The target is an HPr domain-containing protein from Paenibacillus, and the binder is a nanobody.

Target sequence: MKKTFIVKNTDGLHYRPASLIVEIAQQAPCSLKLIKEGKTANPASMMSILKLGVKYGEAITIETEGDHAESILDAIGRIIETNEE
Starting binder sequence: QVQLVESGGGLVQAGDSLRLSCAASGRTSSSAAMGWFRQALGKEREFVAVIIGSAGVTYYTDSVKGRFTISRDNAKNTVYLQMNSLKPEDTAVYYCARQKGNGKLPSKPTDWNAYWGQGTQVTVSS

Folding the sequences together gives this model.
């Protein structure tokens, strides 16, 4: 399952939203991928996510597969689309 | 060592609501996964609802989506299950669980590396 989100965090996918995604990826019952412009990040790796360099207003694609994939995809989408400081 | 105490079960009619509580004692982590499971007479224990991560991400078994809501109050070390629009098929013993680590959660309930409560009975009459 695959959806594309527009980053609404003004600092992009920086340490805070990335850490939330890492926690979900470590525990979730499904597989996750973060994809930007053909580059794939391991969502369980903080460094991997940060290396994508996703900025405010840019698109990122989230792919989930397996148990509860839709619920997990939507939750990660909310993190990406929430502006938190 | 963590002890879990469930409460809020009982006998209700179809269409009613109940709220289950599971209070944890001892050392807890805000990022530990917590969940509700149930076991009906003659059936295996099944997953009902889980909350994971510090963001509080939730997922549910299909038969309860839209009717049940898992939530957590970290200040009280308590996880809740709000059960609305109850049906006779929701009748079961409900167990809460708290993950001991933070690794990937297995599909099978008995494979969870977790503390478990003793359970609370929910009975829904037609």
């Amino acid at each position: 399952m695959k959806k594309t989100f527009i980053v609404k965090n003004t600092d992009g996918l920086h340490y805070r939203p990335a850490s939330l995604i890492v926690e979900i990826a470590q525990q979730a019952p499904c597989s996750l991928k973060l994809i930007k412009e053909g580059k794939t990040a391991n969502p369980a790796s903080m460094m991997s996510i940060l290396k994508l360099g996703v900025k405010y207003g840019e698109a990122i694609t989230i792919e989930t597969e397996g148990d509860h994939a839709e619920s997990i995809l939507d939750a990660i989408g909310r993190i990406i689309e929430t502006n938190e400081e | 060592q963590v002890q879990l105490v469930e409460s809020g079960g009982g006998l209700v009619q179809a269409g009613d609501s109940l709220r289950l509580s599971c209070a944890a004692s001892g050392r807890t982590s805000s990022s530990a996964a917590m969940g509700w499971f149930r076991q009906a007479l003659g059936k295996e224990r099944e997953f009902v609802a889980v909350i994971i991560g510090s963001a509080g991400v939730t997922y549910y078994t299909d038969s309860v989506k839209g009717r049940f809501t898992i939530s957590r109050d970290n200040a009280k070390n308590t996880v809740y299950l709000q059960m609305n629009s109850l049906k006779p098929e929701d009748t079961a013993v409900y167990y809460c669980a708290r993950q001991k680590g933070n690794g990937k959660l297995p599909s099978k309930p008995t494979d969870w590396n977790a503390y478990w409560g003793q359970g609370t009975q929910v009975t829904v009459s037609s």

Every structure here is computed, and every verdict on binding comes from a model's score of the predicted interface, not from a measurement. Residue numbers simply count along each chain as shown.

Flagging G53D, L105Q and S107P — probably far looser than the running best, which for this first step is the starting design and stays so. Gly53 sits in CDR2, where its backbone hydrogen-bonds to the target's Gln27. Leu105 and Ser107 sit in CDR3: Leu105 pairs backbone to backbone with Gln27, and Ser107 hydrogen-bonds to the target's Asp67. The model finds no reliable placement for the variant, so there are no new contacts to read. Proline has no backbone N-H to offer and glycine-to-aspartate adds a charge, and either might hurt, but the three substitutions can't be separated.

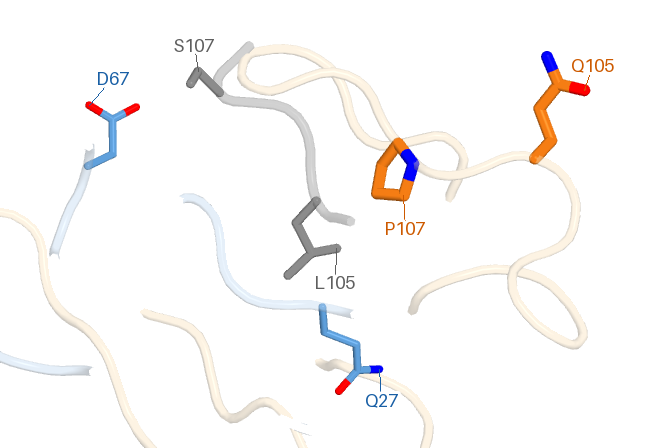
S107P and L105Q, with the variant laid onto the earlier design's pose: old side chains in gray, new ones in orange, and the target's Gln27 and Asp67 in blue. Here and below, any dashes link polar atoms that lie close in one sampled model; only those that persist from model to model count as bonds in the text.

Looking at A55M, V57L and L105E, the predicted binding verdict is strongly unfavorable, and the running best is unchanged. In CDR2, Ala55 only grazes the target's Leu20, Glu23 and Ile79, while Val57 packs against its Ile24 and Ala75. Leu105 makes the backbone pairing with Gln27 we just met. Again the variant has no dependable pose. Glutamate puts a charge where a greasy side chain was, which may be part of the trouble, but this step can't assign blame.

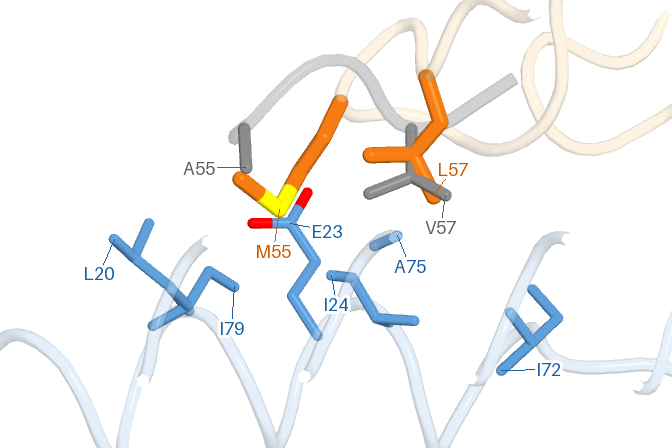
V57L and A55M, shown with the target's Leu20, Glu23, Ile24, Ile72, Ala75 and Ile79.

The I52F variant's grip on the target is predicted to be tighter than before, so Phe52 is carried forward. This is a single substitution in CDR2. Ile52 packs on the target's Ile24, Gln27 and Ala28; Phe52 keeps all three and adds Ile72. There is a price: the backbone hydrogen bonds from Ser31 and Gly53 to Gln27 disappear, and Tyr59 no longer packs on Ile72. My inference is that the larger, aromatic side chain covers more of the target's nonpolar surface, and that this outweighs the losses.

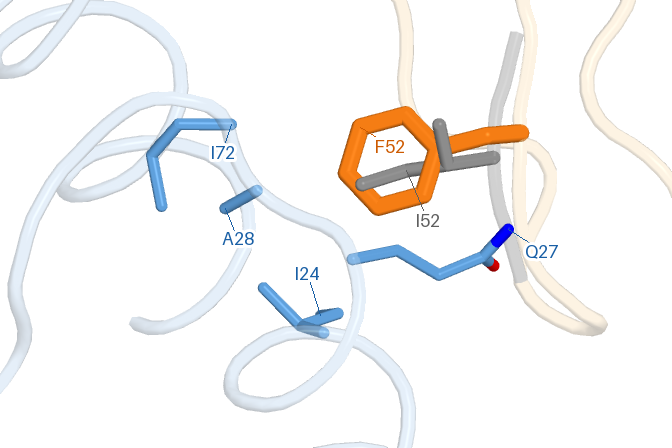
I52F, shown with the target's Ile24, Gln27, Ala28 and Ile72.

The N102R mutation is predicted to spare affinity for the target: about the same, so Asn102 stays in the running best. In CDR3, Asn102 lightly touches the target's Gln26 and Gln27. Arg102 forms a salt bridge with the target's Glu23, opposite charges meeting as you'd expect. Yet the prediction doesn't move. Perhaps the cost of pulling two charged groups out of water cancels the benefit.

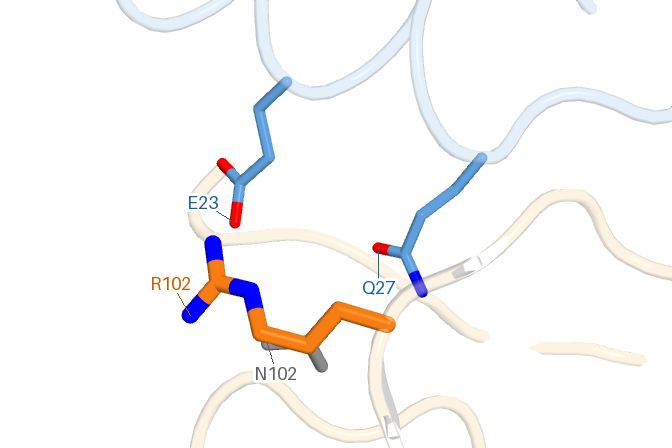
N102R, shown with the target's Glu23 and Gln27.

Here's my read on Y59F, N102S and G103W: probably a large loss in affinity, so none is kept. Tyr59, in CDR2, packs on the target's Pro29 and His68. Asn102 and Gly103, neighbors in CDR3, make only light contact with Gln26 and Gln27. The variant has no trustworthy pose, so the contacts can't explain the drop. The most drastic change in size is glycine to tryptophan, and that bulk may not fit, but nothing here isolates it.

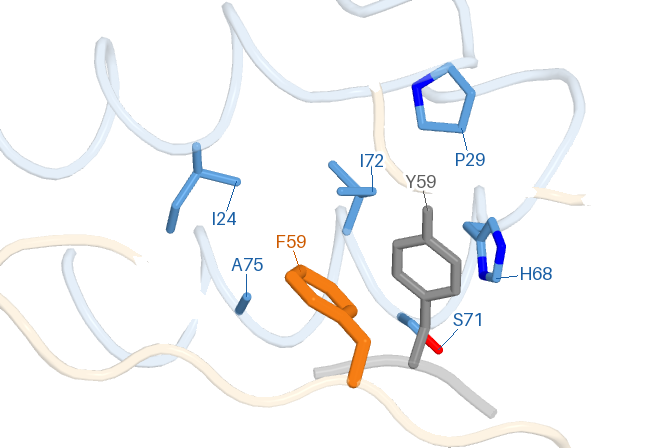
Y59F, shown with the target's Ile24, Pro29, His68, Ser71, Ile72 and Ala75.

What F52I, G53A and V57T produce, where the target is concerned, is much weaker predicted binding, and the running best holds. This time there is a pose to read. Ile52, back in place of phenylalanine, loses Ala28 and Ile72. Thr57 keeps Ile24 but drops Ala75. Ala53 actually gains, packing on Glu23 and Ile24 with a backbone hydrogen bond to Gln27; Ser31 regains its own backbone bond to Gln27, and Tyr59 regains Ile72. The likely reason for the loss is reduced nonpolar cover from positions 52 and 57, though the step doesn't say how much each contributes.

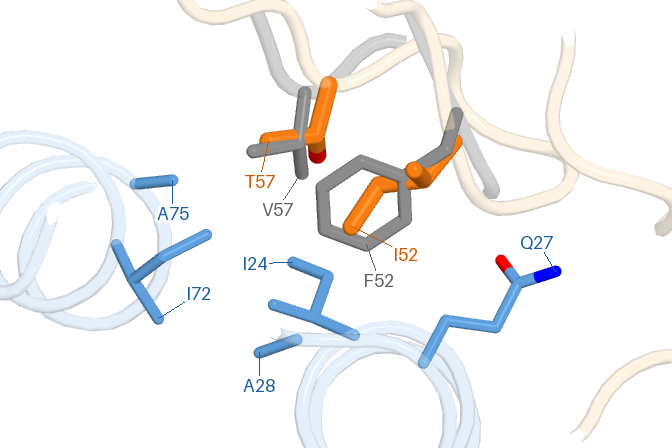
F52I and V57T, shown with the target's Ile24, Gln27, Ala28, Ile72 and Ala75.

Flagging G53F, L105W and S107M — probably far looser than the running best, which stays put. Before the change, Gly53 brushes the target's Glu23 and Gln27, Leu105 holds its backbone pairing with Gln27, and Ser107 hydrogen-bonds to Asp67. Afterward the model can't place the binder with any confidence. All three side chains grow, and methionine can't replace serine's hydroxyl, so crowding and a lost polar contact are both plausible.

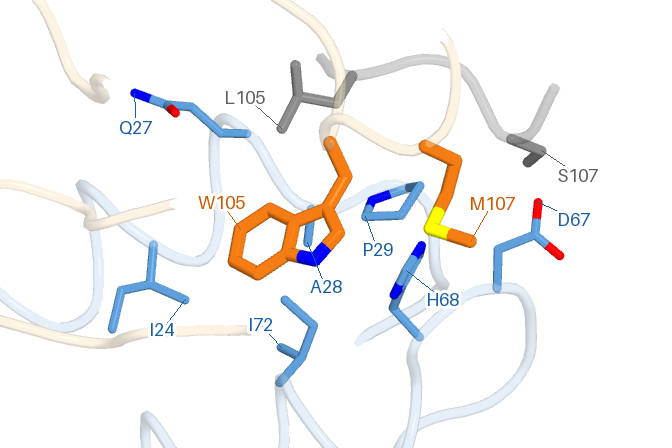
L105W and S107M, shown with the target's Ile24, Gln27, Ala28, Pro29, Asp67, His68 and Ile72.

Looking at S54T, Q99A and N102R, the predicted binding verdict is favorable, and all three join Phe52 in the running best. In CDR2, Thr54 keeps both hydrogen bonds to the target's Glu23, one from its backbone and one from its side chain, and also packs on Leu20; threonine's extra methyl group probably helps there. In CDR3, Ala99 gives up glutamine's hydrogen bond to Gln27 and touches nothing steadily. Arg102 makes its salt bridge with Glu23 again. On this same background N102R alone made no difference, so the gain needs S54T, Q99A or some combination.

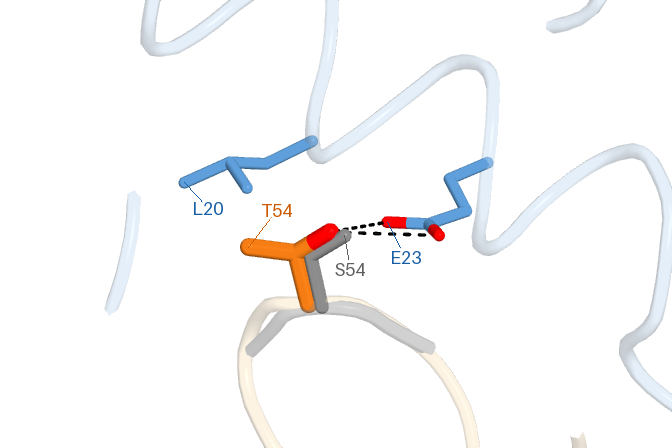
S54T, shown with the target's Leu20 and Glu23.

The A55V variant's grip on the target is predicted to be no tighter or looser than before, so Ala55 remains. Alanine here only skims the target's Leu20 and Ile79. Valine, slightly larger and still nonpolar, packs properly on Leu20. That is a sensible contact, but evidently too small a one to shift the prediction by itself.

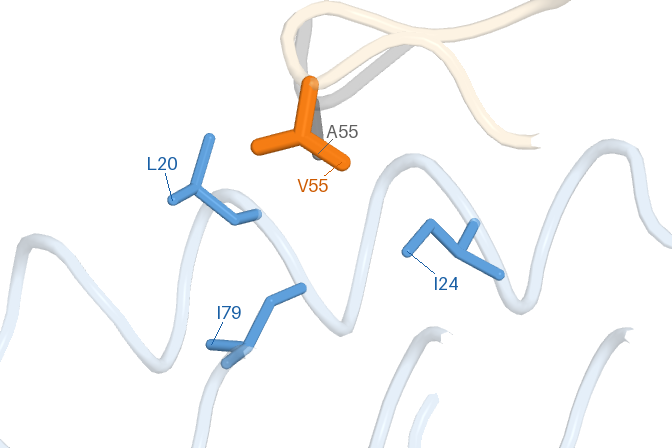
A55V, shown with the target's Leu20, Ile24 and Ile79.

The F52W, A55L and Y59F mutations are predicted to compromise affinity for the target badly, and none is carried forward. Trp52 is bigger than phenylalanine yet touches less, losing Ala28 and Ile72. Leu55 packs on both Leu20 and Ile79. Phe59 loses Pro29, picks up Ser71, and keeps His68 and Ile72. The lost contacts at position 52 are the clearest deficit, probably because tryptophan is too bulky to settle as phenylalanine does, but the substitutions came together.

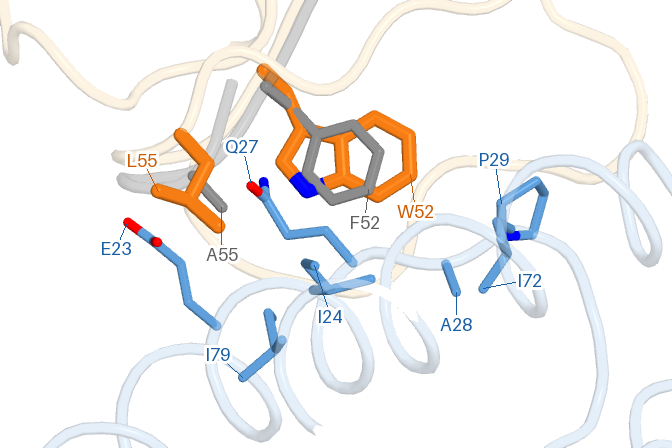
F52W and A55L, shown with the target's Glu23, Ile24, Gln27, Ala28, Pro29, Ile72 and Ile79.

Here's my read on G53M, Y59L and K104D: probably a large loss in affinity, with the running best unchanged. Leu59 keeps every partner tyrosine had: Pro29, His68 and Ile72. Met53 gains a backbone hydrogen bond to Glu23, and Ala55 gains both packing on Leu20 and a backbone bond to Glu23. In CDR3, though, Lys104 had paired backbone to backbone with Gln26 and packed on Ala28 and Pro29; Asp104 merely grazes that stretch, and Leu105 stops packing on Gln27. A shorter side chain of opposite charge is a likely contributor, not a proven one.

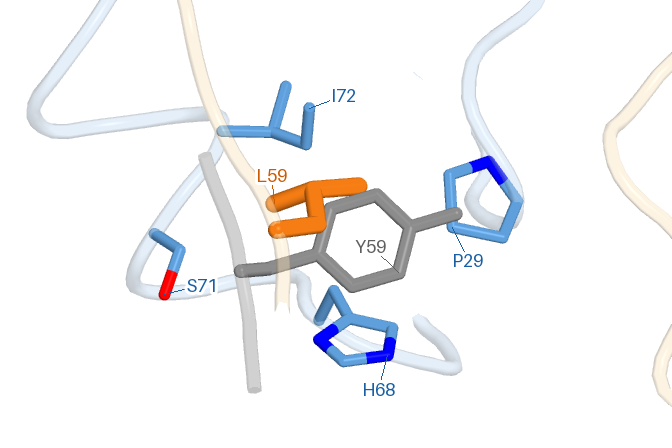
Y59L, shown with the target's Pro29, His68, Ser71 and Ile72.

What F52I, A55F and R102G produce, where the target is concerned, is much weaker predicted binding, so all three are dropped. Ile52 is left with only Ile24, having lost Gln27, Ala28 and Ile72. Phe55 packs on Leu20. Gly102 has no side chain to bridge to Glu23 and just brushes Gln26 and Gln27. Lys104 trades packing on Pro29 for side-chain hydrogen bonds to the backbone of Ala25, Ala28 and Cys30, which don't rescue the design. Thinner nonpolar contact at 52 is a plausible cause, with the lost charge pair perhaps adding to it.

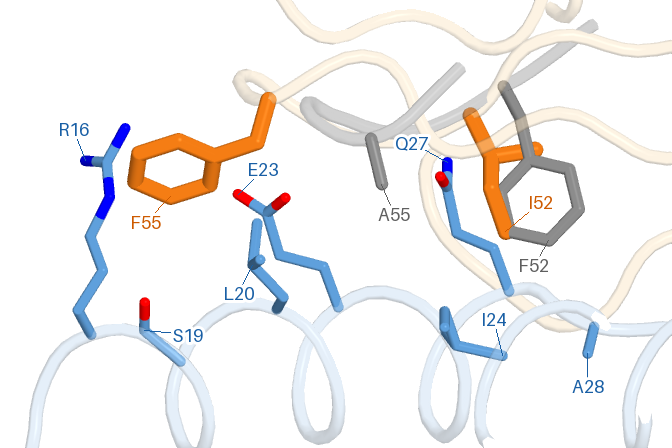
F52I and A55F, shown with the target's Arg16, Ser19, Leu20, Glu23, Ile24, Gln27 and Ala28.

Flagging A33Q, V57M and L105W — probably far looser than the running best, which carries on as it was. Ala33, in CDR1, lightly touches the target's Gln27. Val57 packs on Ile24 and Ala75, and Leu105 both pairs with Gln27 through its backbone and packs on it. The variant yields no believable pose. All three side chains are larger than those they replace, so crowding is a fair guess, but only a guess.

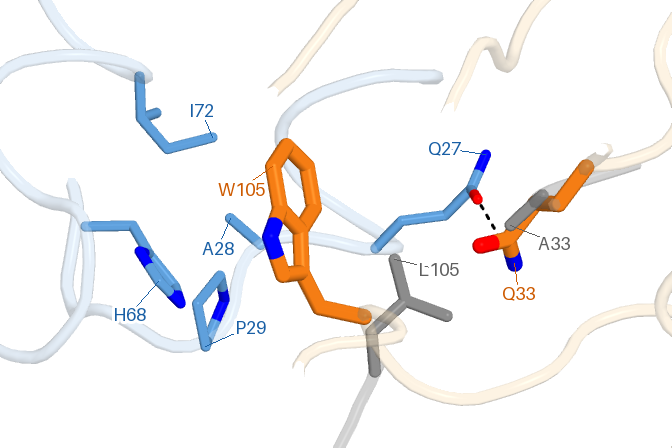
L105W and A33Q, shown with the target's Gln27, Ala28, Pro29, His68 and Ile72.

Looking at F52Q, A55P and Y59Q, the predicted binding verdict is strongly unfavorable, and the running best stays. Phe52 covers the target's Ile24, Gln27, Ala28 and Ile72, while Tyr59 covers Pro29, His68 and Ile72. With the substitutions in, the model commits to no arrangement. Two aromatic rings become polar glutamines facing a largely nonpolar surface, a likely mismatch, though proline at 55 could also disturb the loop.

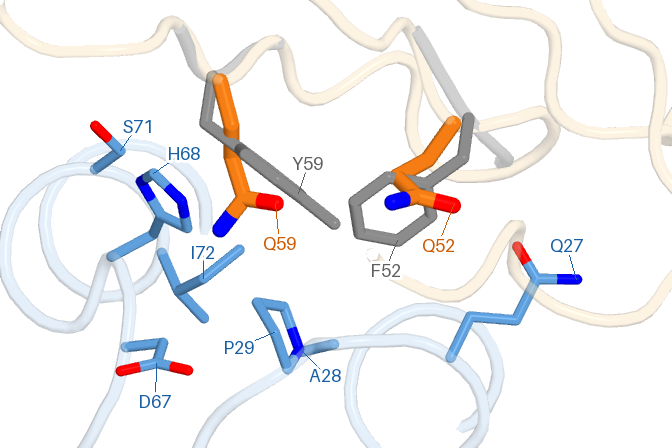
F52Q and Y59Q, with the variant laid onto the earlier design's pose, shown with the target's Gln27, Ala28, Pro29, Asp67, His68, Ser71 and Ile72.

The A55V, G103H and P106G variant's grip on the target is predicted to be tighter than before, and all three are carried forward. Val55 packs on Leu20, as it did alone, when nothing changed. His103 still only skims Gln26 and Gln27, and position 106 has no steady contact before or after. The visible difference is next door: Arg102 keeps its salt bridge with Glu23, now packs on Glu23 and Gln27, and hydrogen-bonds to Gln26, while Lys104 loses its backbone pairing with Gln26. The CDR3 changes may let Arg102 settle better, but G103H and P106G were never tried apart.

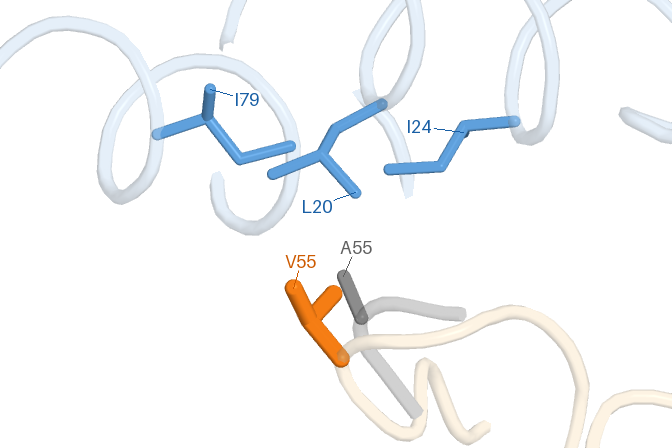
A55V, shown with the target's Leu20, Ile24 and Ile79.

The Y59G mutation is predicted to spare affinity for the target, and Tyr59 stays in the running best. Tyrosine packs on Pro29, His68 and Ile72; glycine barely reaches His68. The neighbors shift: Phe47, in the framework, now packs on His68, Val57 adds Ile72, and Val55 swaps Leu20 for Ile79. Those new nonpolar contacts probably make up for the missing ring.

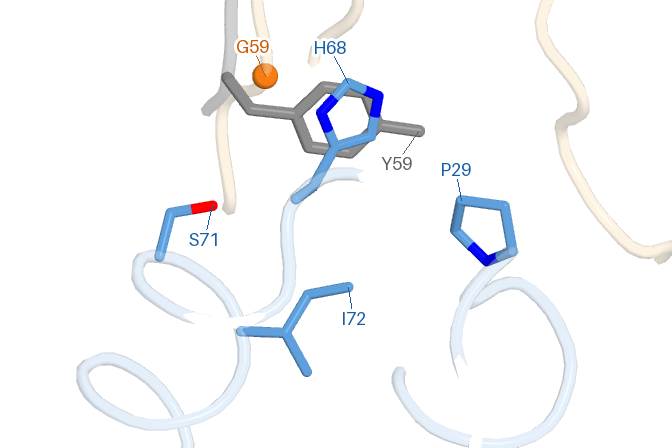
Y59G, shown with the target's Pro29, His68, Ser71 and Ile72.

Here's my read on Y59G, G101S and R102G: probably a large loss in affinity, and nothing is kept. Y59G alone was harmless on this very background, so the damage needs G101S, R102G or a combination. Gly101 grazes Gln27, and Ser101 has no steady contact. Arg102 had the salt bridge, the hydrogen bond to Gln26 and the packing on Glu23 and Gln27; Gly102 retains only light touches. Losing that charged side chain is the likelier cause, even though Ser31 gains a side-chain hydrogen bond to Glu23.

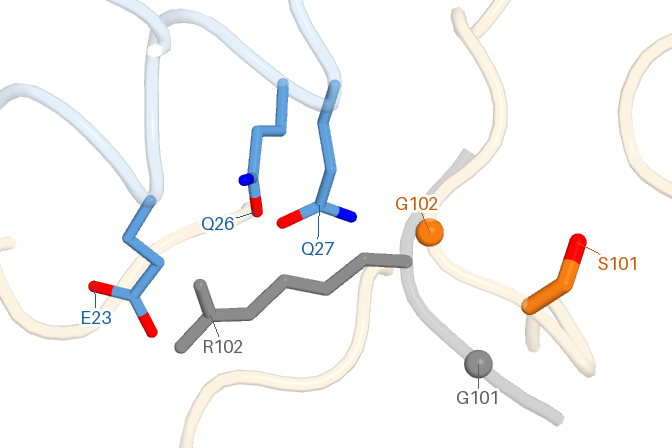
R102G and G101S, shown with the target's Glu23, Gln26 and Gln27.

What G53E produces, where the target is concerned, is much weaker predicted binding, so Gly53 stays. Here one substitution carries all the blame. Glu53 gains a backbone hydrogen bond to the target's Glu23, and Ala33 and Val55 pick up contacts too. But Phe52 lets go of Ile72, and Thr54 of Leu20. Placing a negative side chain beside the target's own glutamate probably causes repulsion that the new hydrogen bonds can't repay.

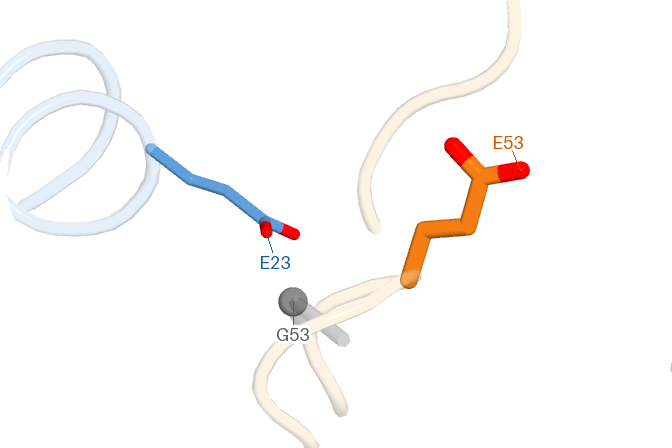
G53E, shown with the target's Glu23.

Flagging V57M — probably looser than the running best, a plain loss though not a drastic one, and Val57 remains. Met57 holds on to Ala75 and gains Ser71 and Ile72, but gives up Ile24, and Phe52 loses Ile72. The longer, floppier side chain probably displaces its neighbor from that spot.

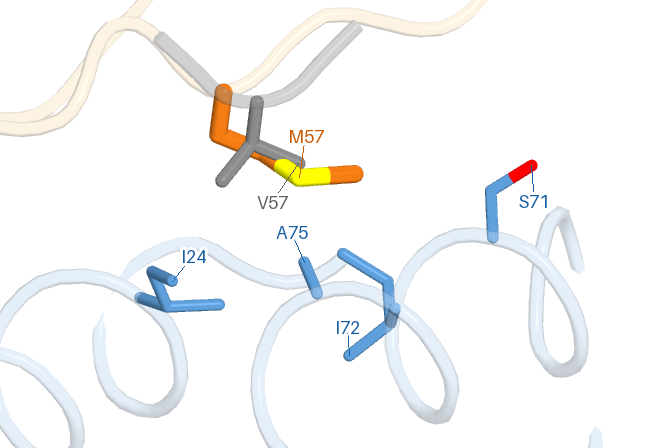
V57M, shown with the target's Ile24, Ser71, Ile72 and Ala75.

So the overall best is the design carrying I52F, S54T, A55V, Q99A, N102R, G103H and P106G, predicted to bind far better than the start.

Final binder sequence: QVQLVESGGGLVQAGDSLRLSCAASGRTSSSAAMGWFRQALGKEREFVAVIFGTVGVTYYTDSVKGRFTISRDNAKNTVYLQMNSLKPEDTAVYYCARAKGRHKLGSKPTDWNAYWGQGTQVTVSS

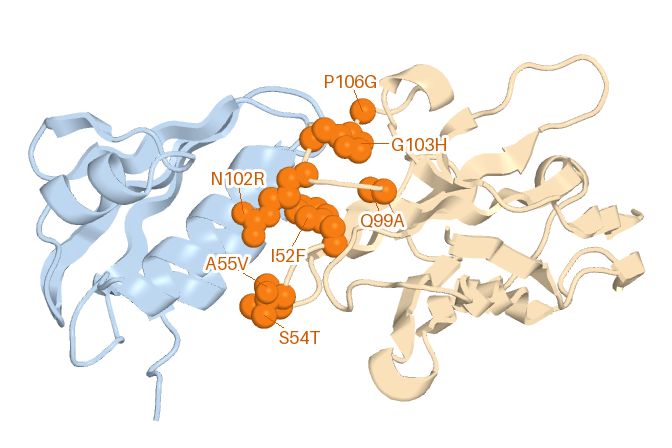
The whole final complex, with the target in pale blue, the binder in pale orange, and the side chains that differ from the start as orange spheres.

What does this target want from a binder? The predictions favor a compact nonpolar CDR2 set against its Leu20, Ile24, Ile72 and Ala75. Position 52 wants phenylalanine: it beat isoleucine directly, and isoleucine, tryptophan and glutamine all appeared in groups that lost. Position 57 wants valine; methionine alone was worse, and leucine and threonine fell in company. Position 55 tolerates alanine or valine, while methionine, leucine, phenylalanine and proline there were only seen in losing groups.

Keep glycine at 53. Glutamate alone was costly, and no group with another residue there succeeded. Threonine at 54 fits well, bonding to Glu23 and touching Leu20, though its benefit was never isolated. Position 59 is more forgiving than its contacts suggest, since glycine did as well as tyrosine.

In CDR3, the predictions favor a positive side chain at 102, facing Glu23. Arginine did nothing alone, but it is part of both later gains, and both groups that removed it lost. Leucine at 105 is best left alone: glutamine, glutamate and tryptophan all sat in losing groups. Lysine at 104 looks worth keeping, on the evidence of one mixed step.

Above all, avoid negative charge near Glu23, be wary of polar side chains facing the nonpolar patch, and don't assume that a bigger side chain, or one more hydrogen bond, means a better predicted binder.